The target is a transthyretin/hydroxyisourate hydrolase domain-containing protein from Pseudomonadota, with the sequence: MPIISSHILDSVNGCHAAGIRVACSRLQPSGDREKVTDTQADESGRITITVDTTQDAQGTRYELVFFTREYFSQRPDNDHTKPTSPVNESVVHLDLSSVSERCHVPMMISPHSYSLWWSGGNH

The starting binder is a 118-residue nanobody (VHH): EVQLQESGGGLVQAGGSLRLSCAASGSISSFAYMGWYRQAPGKQREVVAVILRSGATLYVDSVKGRFTISRDNAKNTVYLQMNSLKPEDTAVYYCNVDYGDPDRPEEWGKGTLVTVSS

A model of the two together, with the target as the first chain:
């Protein structure tokens, strides 16, 4: 069963994004959607999700939603007098068909931008 | 398990520059990403900069434009060039490696002290 993992870093505060909510859904080719989990990053800003792909139809995708605006709105440094960033959440769709064991997709976030990378590639 | 050894710390005046090095006991091209963290007295350890396997670099806001992370794969070494240093940069600086694998804990160096005097 493949493992999806992430490591979320807060570029504004220089910290792990502890407690950021992350939701994972299975998206079937038909358009049907099934929630896999709804979780929070640990104190080190890390998420681990074990996914059962044994019943997946061809073309199934996995969606991760990182609730970045919610995370920043709750930070002590949040300035409630400033306009809210239109970036509500960060979303990635994963194709796990070529993944045998693990897929690590870390992220560095700010209210107005994010950088996500895949750690399994050789380039 | 990899061993990490930082060097290059010391005392420097505000506005000065310093270059930190982190020598790894194994090939750094095998790590998913490496980084520099720092911990000031009485504060929590914070991320400073990250360098990806691809060579792409990421920085926290407080050091953008002043610090540069880089590496030399042949020497298995990661660097942190620190320019325009401020007293607020005073901290113990730690080298870190992440394997990109939830079953393999990240690894830390012993740290090197940087003191920026006003």
């Amino acid at each position: 069963m493949p493992i999806i993992s992430s490591h979320i870093l807060d570029s504004v505060n220089g910290c792990h994004a502890a407690g950021i909510r992350v939701a994972c859904s299975r998206l079937q080719p038909s358009g049907d959607r099934e929630k896999v989990t709804d979780t929070q990053a640990d104190e080190s800003g890390r998420i681990t999700i074990t996914v059962d792909t044994t019943q997946d139809a061809q073309g199934t995708r996995y969606e991760l939603v990182f609730f970045t605006r919610e995370y920043f709105s709750q930070r002590p440094d949040n300035d409630h007098t400033k306009p809210t960033s239109p970036v509500n959440e960060s979303v990635v769709h994963l194709d796990l068909s070529s993944v045998s064991e693990r897929c690590h997709v870390p992220m560095m976030i700010s209210p107005h931008s994010y950088s996500l990378w895949w750690s399994g590639g050789n380039h | 398990e990899v061993q990490l050894q930082e060097s290059g710390g010391g005392l420097v005046q505000a506005g000065g520059s310093l270059r930190l090095s982190c020598a790894a006991s194994g090939s750094i091209s095998s790590f998913a990403y490496m980084g520099w963290y720092r911990q000031a007295p009485g504060k929590q350890r914070e991320v400073v900069a990250v360098i990806l396997r691809s060579g792409a670099t990421l920085y926290v806001d407080s050091v953008k434009g002043r610090f540069t992370i880089s590496r030399d794969n042949a020497k298995n070494t990661v660097y942190l060039q620190m320019n325009s240093l401020k007293p607020e940069d005073t901290a113990v600086y730690y080298c870190n490696v992440d394997y990109g694998d939830p079953d393999r804990p990240e690894e830390w160096g012993k740290g090197t002290l940087v003191t920026v005097s006003s």

Residues are numbered sequentially along each chain, not by an antibody scheme. All structures are computed, and every effect reported is a model's assessment of the predicted interface rather than a measurement.

The site spans several target strands and their neighbouring loops. Binder Tyr33 in CDR1 hydrogen-bonds to target His7 and His104, while Leu52 and Leu58 in CDR2 lie against target Trp117. Framework residues Val47 and Asp61 make backbone hydrogen bonds with target Gly14 and Ser11, respectively. In CDR3, Asp98 and Glu106 form salt bridges with target Arg46, and Asp101 forms one with target Arg102. Each candidate is made from and compared with the working design, the best so far.

Binding is first evaluated for Leu58 to Phe with Pro102 to Leu, which together hurt predicted binding severely. Binder Leu58 normally rests against target Met108, Ser115 and Trp117, and Pro102 in CDR3 against target Ser5 and Arg102. The candidate cannot be placed reliably, so its contacts are unknown. Larger side chains may crowd either patch, but neither substitution can be singled out.

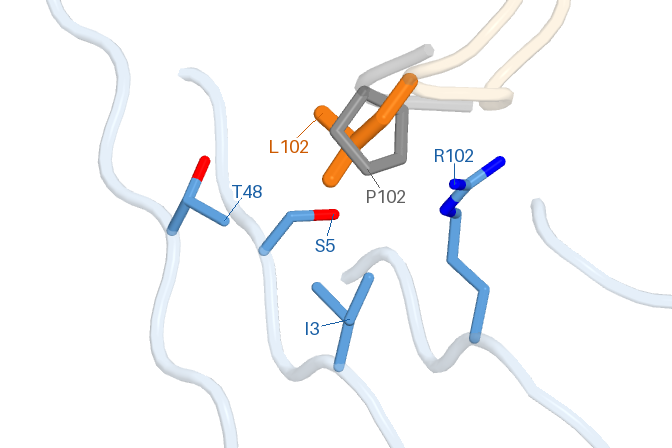
Pro102 to Leu, with the old side chain in gray, the new one in orange, and target Ile3, Ser5, Thr48 and Arg102 in blue. The close-ups each come from a single predicted structure, whose polar contacts are dashed; the text counts only contacts that most of the models share.

Leu58 to Lys is predicted to render the binder less potent at binding than the working design. The lysine keeps the same target neighbours and adds a hydrogen bond to Ser115, and the framework also gains contacts. These gains probably fail to repay the cost of placing a charge beside the nonpolar side chains of target Met108 and Trp117. Leu58 stays.

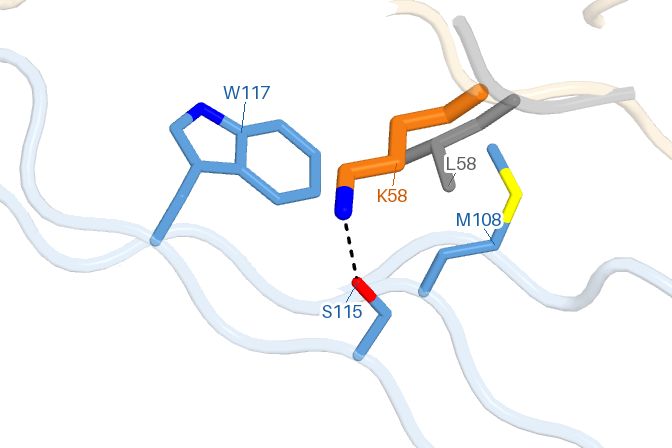
Leu58 to Lys beside target Met108, Ser115 and Trp117.

For Leu58 to Phe with Gly100 to Pro, the computed verdict is much worse binding. Phe58 covers the same patch as leucine, and Pro100 in CDR3 presses on target His104, which glycine only grazes. The hydrogen bond to His104 passes from binder Tyr33 to Asp98. The ring at 58 may fit poorly, or proline may restrict the loop backbone; this pair cannot distinguish the two.

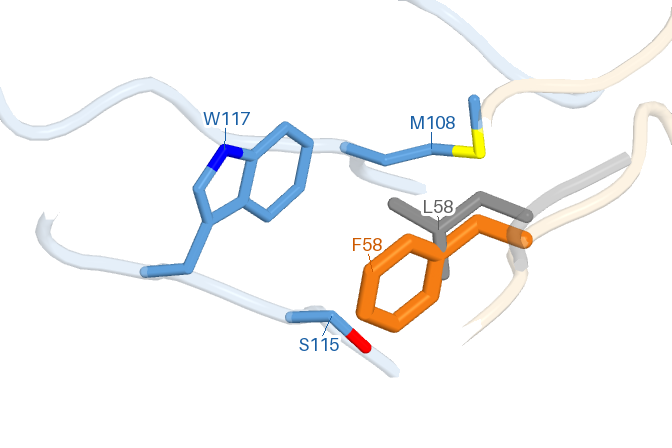
Leu58 to Phe with target Met108, Ser115 and Trp117.

With Ala32 to Gly, modelled engagement of the target persists essentially unchanged. Removing this CDR1 methyl group nearly abolishes its contact with target Ser119, and binder Tyr33 loses its hydrogen bond to target His104. Neither interaction appears essential, and the working design keeps alanine.

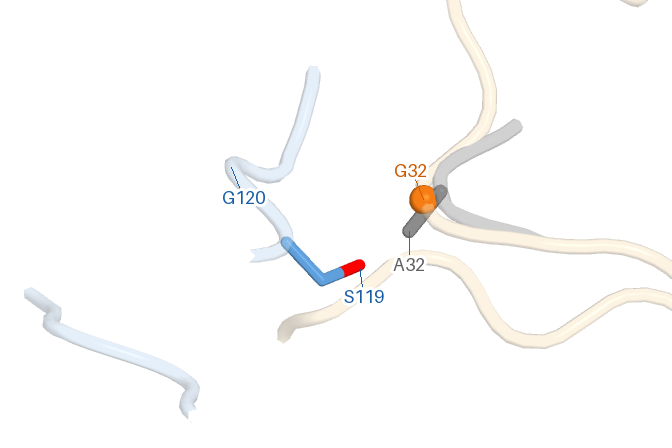
Ala32 to Gly near target Ser119 and Gly120.

For Arg53 to Met with Asp101 to Ser, binding is expected to be stronger than the working design's. Both substitutions remove polar contacts: position 53 in CDR2 loses its hydrogen bond to the backbone of target Gly121, and position 101 its salt bridge with target Arg102. Elsewhere, the binder's Ala32 backbone gains a hydrogen bond to target Trp117, and framework Tyr37 gains one to target His16. Binder Tyr33 exchanges its contacts with target His104 and Pro106 for packing against Leu9. The binder may be settling into a better position, although neither substitution can be credited alone. Both are carried forward.

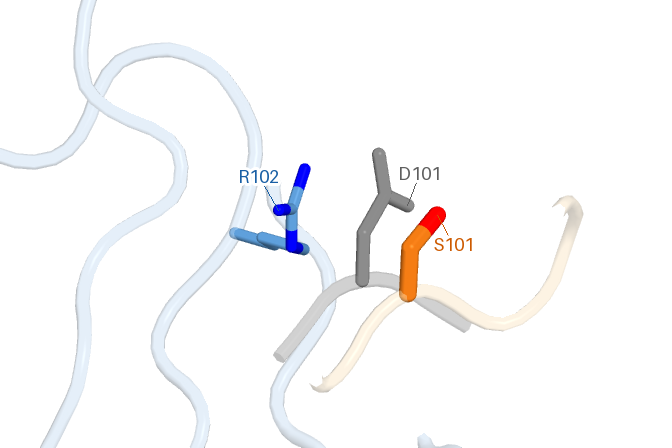
Asp101 to Ser next to target Arg102.

Ala32 to Asn with Leu52 to Ile has no appreciable effect on predicted binding. In place of alanine's backbone hydrogen bond, Asn32 hydrogen-bonds to target Trp117 and Ser119 and reaches His104 and Pro106. Binder Ile52 lies against target Trp117 as leucine does. The added contacts bring no net benefit, perhaps because burying an amide costs it favorable interactions with water. The pair is not adopted.

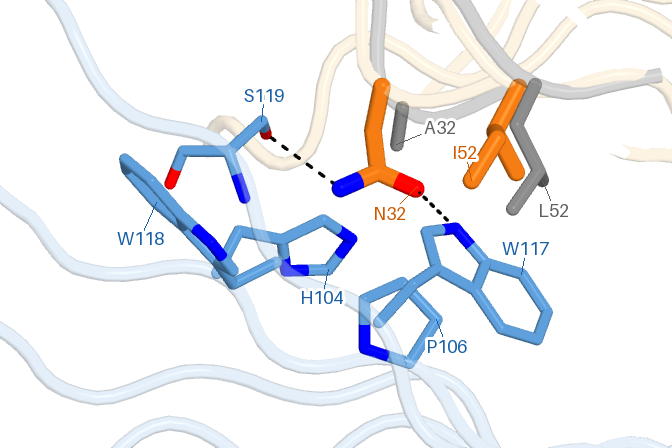
Ala32 to Asn and Leu52 to Ile among target His104, Pro106, Trp117 and Ser119.

Evaluated together, Gly100 to Trp and Pro102 to Phe greatly hurt modelled binding. In the working design, Gly100 only skirts target Ser5, Arg102 and His104, while binder Pro102 rests on target Arg102. No dependable arrangement of the new complex emerges. Two large aromatic groups may be hard to accommodate, and replacing glycine and proline could also reshape CDR3.

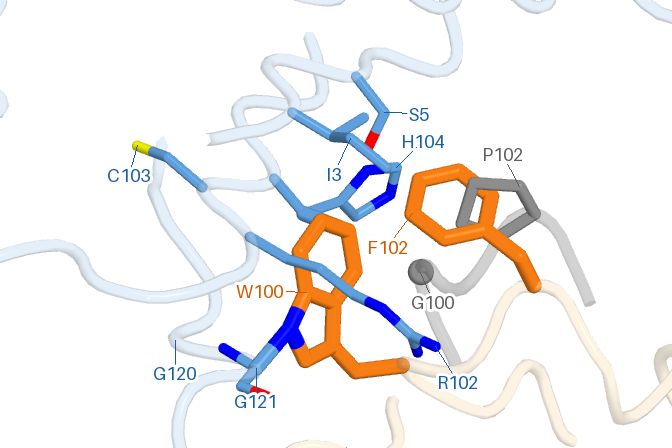
Gly100 to Trp and Pro102 to Phe with target residues including Ser5, Arg102 and His104.

Tyr33 to Val with Ser101 to His is predicted to leave the binder far less potent at binding. Binder Tyr33 hydrogen-bonds to target His7 and contacts Leu9 and Trp117, whereas binder Ser101 hardly reaches target Arg102. The candidate's position is too uncertain to assign contacts. Losing the tyrosine ring and hydroxyl is the likelier cause, though that substitution is not tested alone.

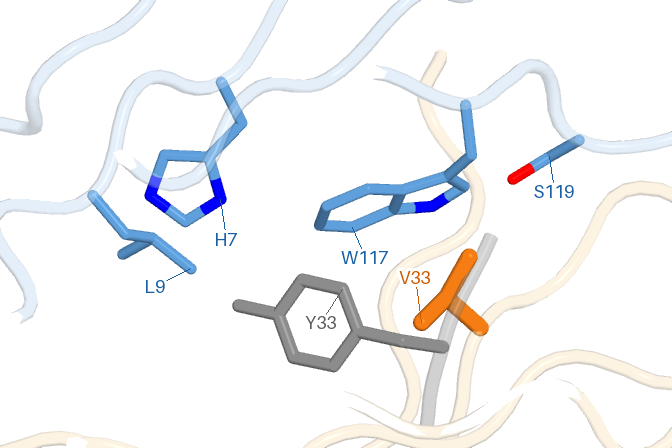
Tyr33 to Val beside target His7, Leu9, Trp117 and Ser119.

The computed verdict on Ala32 to Leu with Val50 to Arg is sharply worsened binding. Beforehand, binder Ala32 bonds through its backbone to target Trp117, and Val50 in CDR2 lies just at the edge of contact with target Leu9 and Met108. The model finds no convincing placement for the candidate. Excess bulk at 32 and a charge facing nonpolar residues at 50 are both plausible causes.

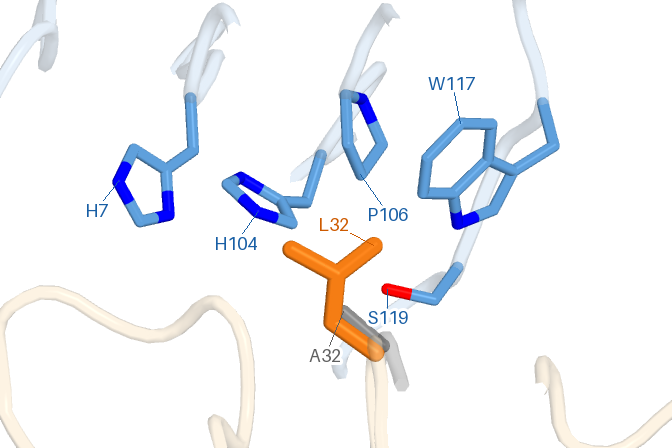
Ala32 to Leu, with the candidate laid onto the earlier design's pose, near target His104, Pro106, Trp117 and Ser119.

With Phe31 to Arg and Ser101 to Phe, predicted engagement wanes. Both positions start with only marginal contact. Binder Arg31 now meets target Ser119 and hydrogen-bonds to the Gly120 backbone, and binder Phe101 lies against target Arg102. However, the binder loses the hydrogen bonds from Ala32 and Tyr37, along with Tyr33's contact with target Leu9. This suggests that peripheral contacts come at the expense of more useful ones.

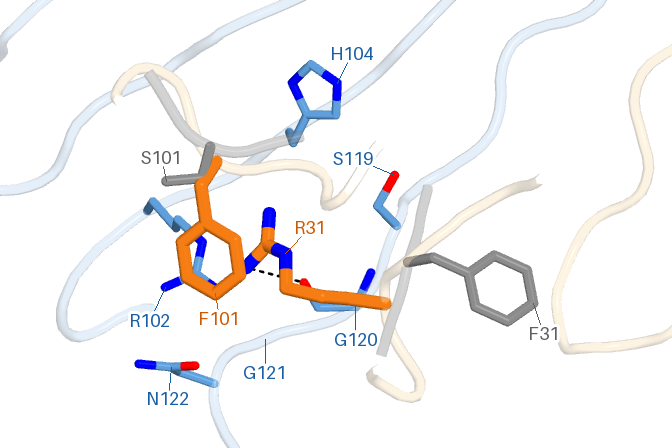
Phe31 to Arg and Ser101 to Phe with target residues including Arg102, Ser119 and Gly120.

For Gly100 to Tyr with Glu106 to Tyr, expected binding is far weaker than the working design's. Binder Tyr100 reaches target His104, Ser119 and Gly121, but Tyr106 retains only a glancing contact with target Arg46 where glutamate forms a salt bridge. The lost charge pair, the added bulk at 100, or both may be responsible.

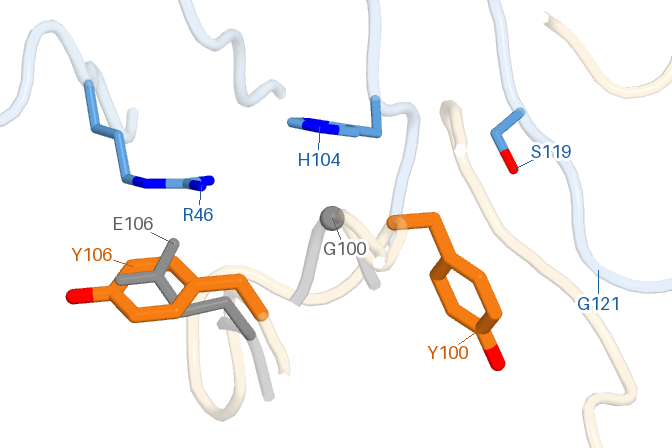
Gly100 to Tyr and Glu106 to Tyr with target Arg46, His104, Ser119 and Gly121.

Ser30 to Asn with Ala32 to Ser improves predicted binding. Binder position 30 stays peripheral, brushing target Arg102 instead of Gly120. Binder Ser32 keeps the backbone hydrogen bond to target Trp117 and adds one from its side chain, while neighbouring Tyr33 shifts its packing from target Trp117 to His7. A hydroxyl that adds a bond with little bulk is a reasonable explanation, but its effect is not isolated. Both substitutions enter the working design.

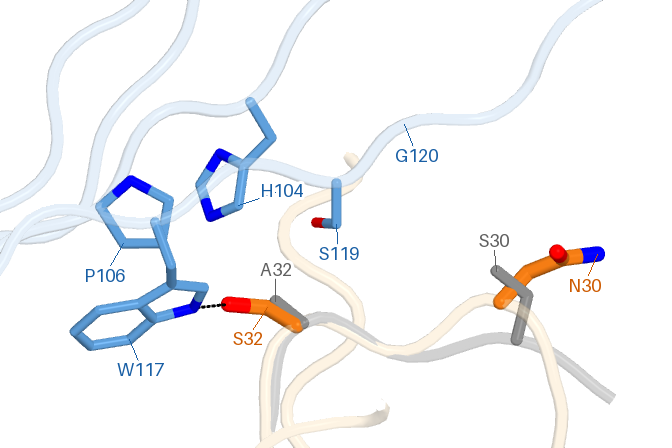
Ala32 to Ser and Ser30 to Asn with target residues including Trp117, Ser119 and Gly120.

Binding is next evaluated for Pro105 to Leu, which helps in the prediction. Proline at this CDR3 position scarcely contacts target Arg46, whereas leucine packs against it, with no other contact changes. Leucine may cover the nonpolar stretch of the arginine, complementing the salt bridges from binder Asp98 and Glu106. Leu105 is carried forward.

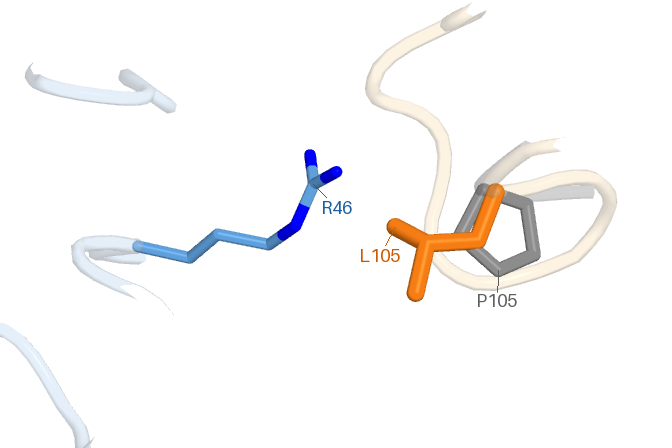
Pro105 to Leu beside target Arg46.

Asp98 to Ser is expected to make the binder less potent at binding. The salt bridge with target Arg46 gives way to faint contacts with Arg46 and His7. Binder Tyr33 also stops packing against target His7, although binder Pro102 gains contact with target Arg102. The negative charge at 98 appears to matter even with binder Glu106 still present, and Asp98 is retained.

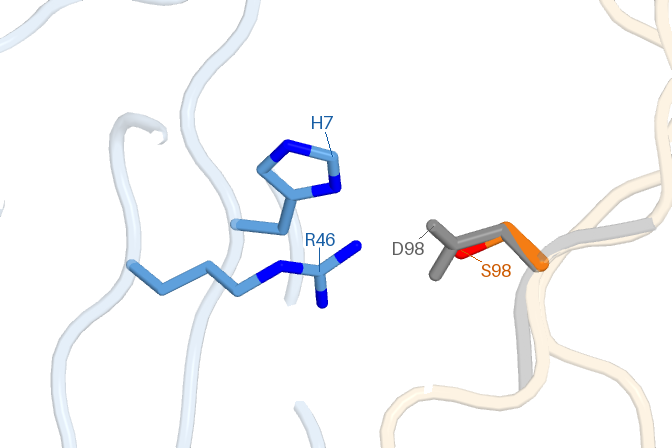
Asp98 to Ser with target His7 and Arg46.

For Asn30 to Tyr with Ser32 to Ile, the modelled verdict is much worse binding. Binder Tyr30 makes fuller contact with target His123 than asparagine does. Binder Ile32 lies against target His104, Pro106 and Ser119 but forfeits serine's hydrogen bonds to Trp117, and the contacts of binder Tyr33 rearrange. A bulky nonpolar residue at 32 is a plausible liability, consistent with the earlier leucine candidate, although both involve a second substitution.

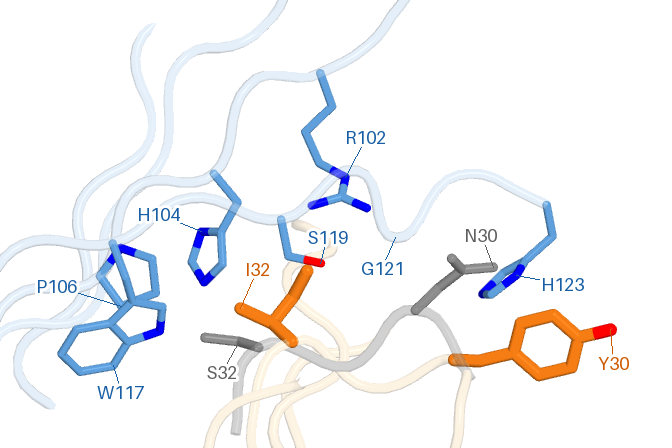
Ser32 to Ile and Asn30 to Tyr with target residues including His104, Pro106, Trp117 and His123.

With Gly100 to Arg, computed engagement of the target declines. In the current working design, the Gly100 backbone hydrogen-bonds to target Arg102. The new arginine instead lies against target Ser119 and Gly121, and binder Ser32 loses its backbone bond to target Trp117. A long side chain here seems to disturb the seating of both CDR3 and CDR1.

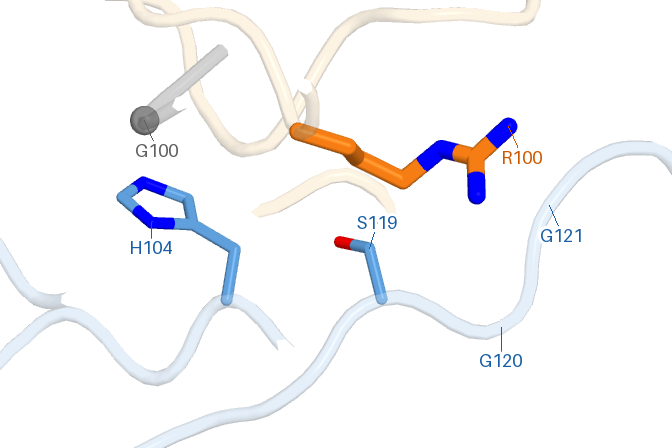
Gly100 to Arg, with the old binder laid onto the new pose, near target His104, Ser119, Gly120 and Gly121.

For Asn30 to Ser with Gly100 to Asn, binding is expected to be weaker than the working design's. Binder Asn100 preserves the backbone bond to target Arg102, and Ser30 gains a hydrogen bond to the backbone of target Gly121. Binder Tyr33 and Asp98 gain hydrogen bonds to target His7, though Tyr33 no longer packs against it. The contacts do not readily explain the decline; the loop may prefer a conformation that glycine adopts more easily.

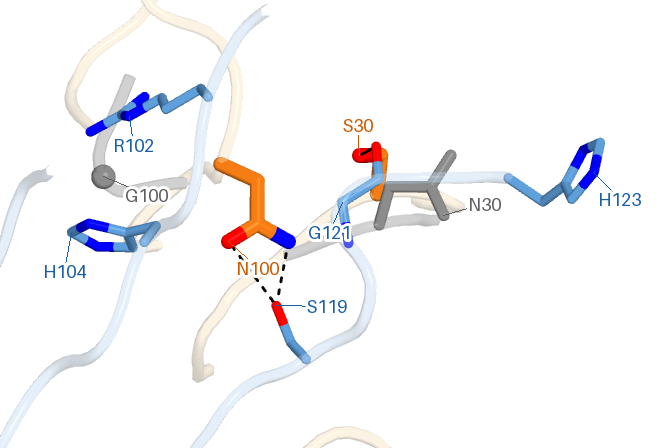
Gly100 to Asn and Asn30 to Ser, with the old binder laid onto the new pose, near target Arg102, His104, Gly121 and His123.

Ser101 to His has essentially no effect on predicted binding. Either residue only grazes target Arg102, and a new hydrogen bond from binder Asp98 to target His7 brings no evident advantage. This tolerance points to Tyr33 to Val as the source of the earlier paired loss, although the surrounding sequence has since changed. Ser101 stays.

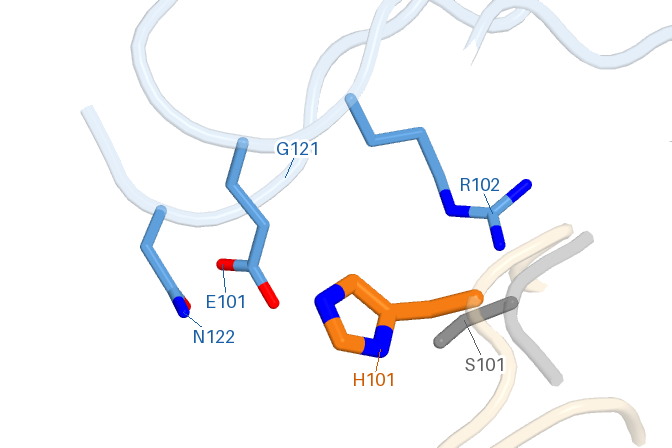
Ser101 to His near target Glu101, Arg102, Gly121 and Asn122.

The best design overall carries Ser30 to Asn, Ala32 to Ser, Arg53 to Met, Asp101 to Ser and Pro105 to Leu. Its interface is modelled with confidence, and it is predicted to bind far better than the starting nanobody.

Its sequence is: EVQLQESGGGLVQAGGSLRLSCAASGSISNFSYMGWYRQAPGKQREVVAVILMSGATLYVDSVKGRFTISRDNAKNTVYLQMNSLKPEDTAVYYCNVDYGSPDRLEEWGKGTLVTVSS

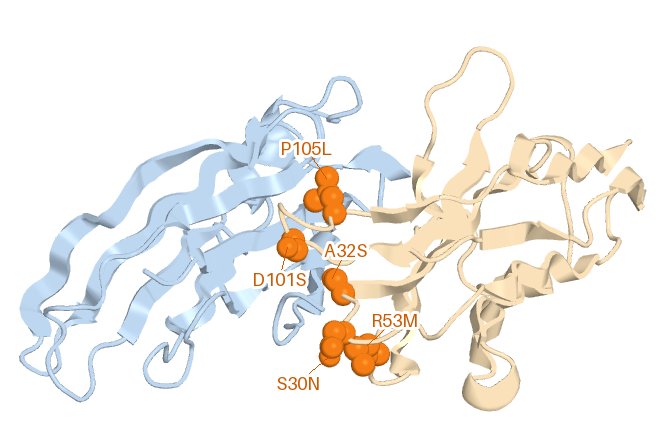
The whole final complex, with the target in pale blue, the binder in pale orange and the side chains that differ from the start as orange spheres.

Against this target, the predictions favor a binder that surrounds target Arg46 with acidic side chains at 98 and 106 and a leucine at 105. Single substitutions support Asp98 and Leu105, while the evidence for Glu106 comes from a pair. Around target Trp117, they favor aliphatic residues at binder positions 52 and 58 and a small hydrogen-bonding residue such as serine at 32. Tyrosine at 33 covers target His7 and Leu9, and glycine at 100 bonds through its backbone to target Arg102. The framework also contributes, with Tyr37, Val47 and Asp61 hydrogen-bonding to target His16, Gly14 and Ser11, respectively, although these positions are not varied.

The predictions argue against lysine at binder position 58, loss of the acid at 98 and replacement of Gly100. Paired substitutions also caution against phenylalanine at 58, valine at 33 and large nonpolar residues at 32 or 102. The starting charges at 53 and 101 appear dispensable. Extra contacts near target Ser119 to His123 are not enough to improve predicted binding, and the favored designs are those that preserve the interactions with target Arg46 and Trp117.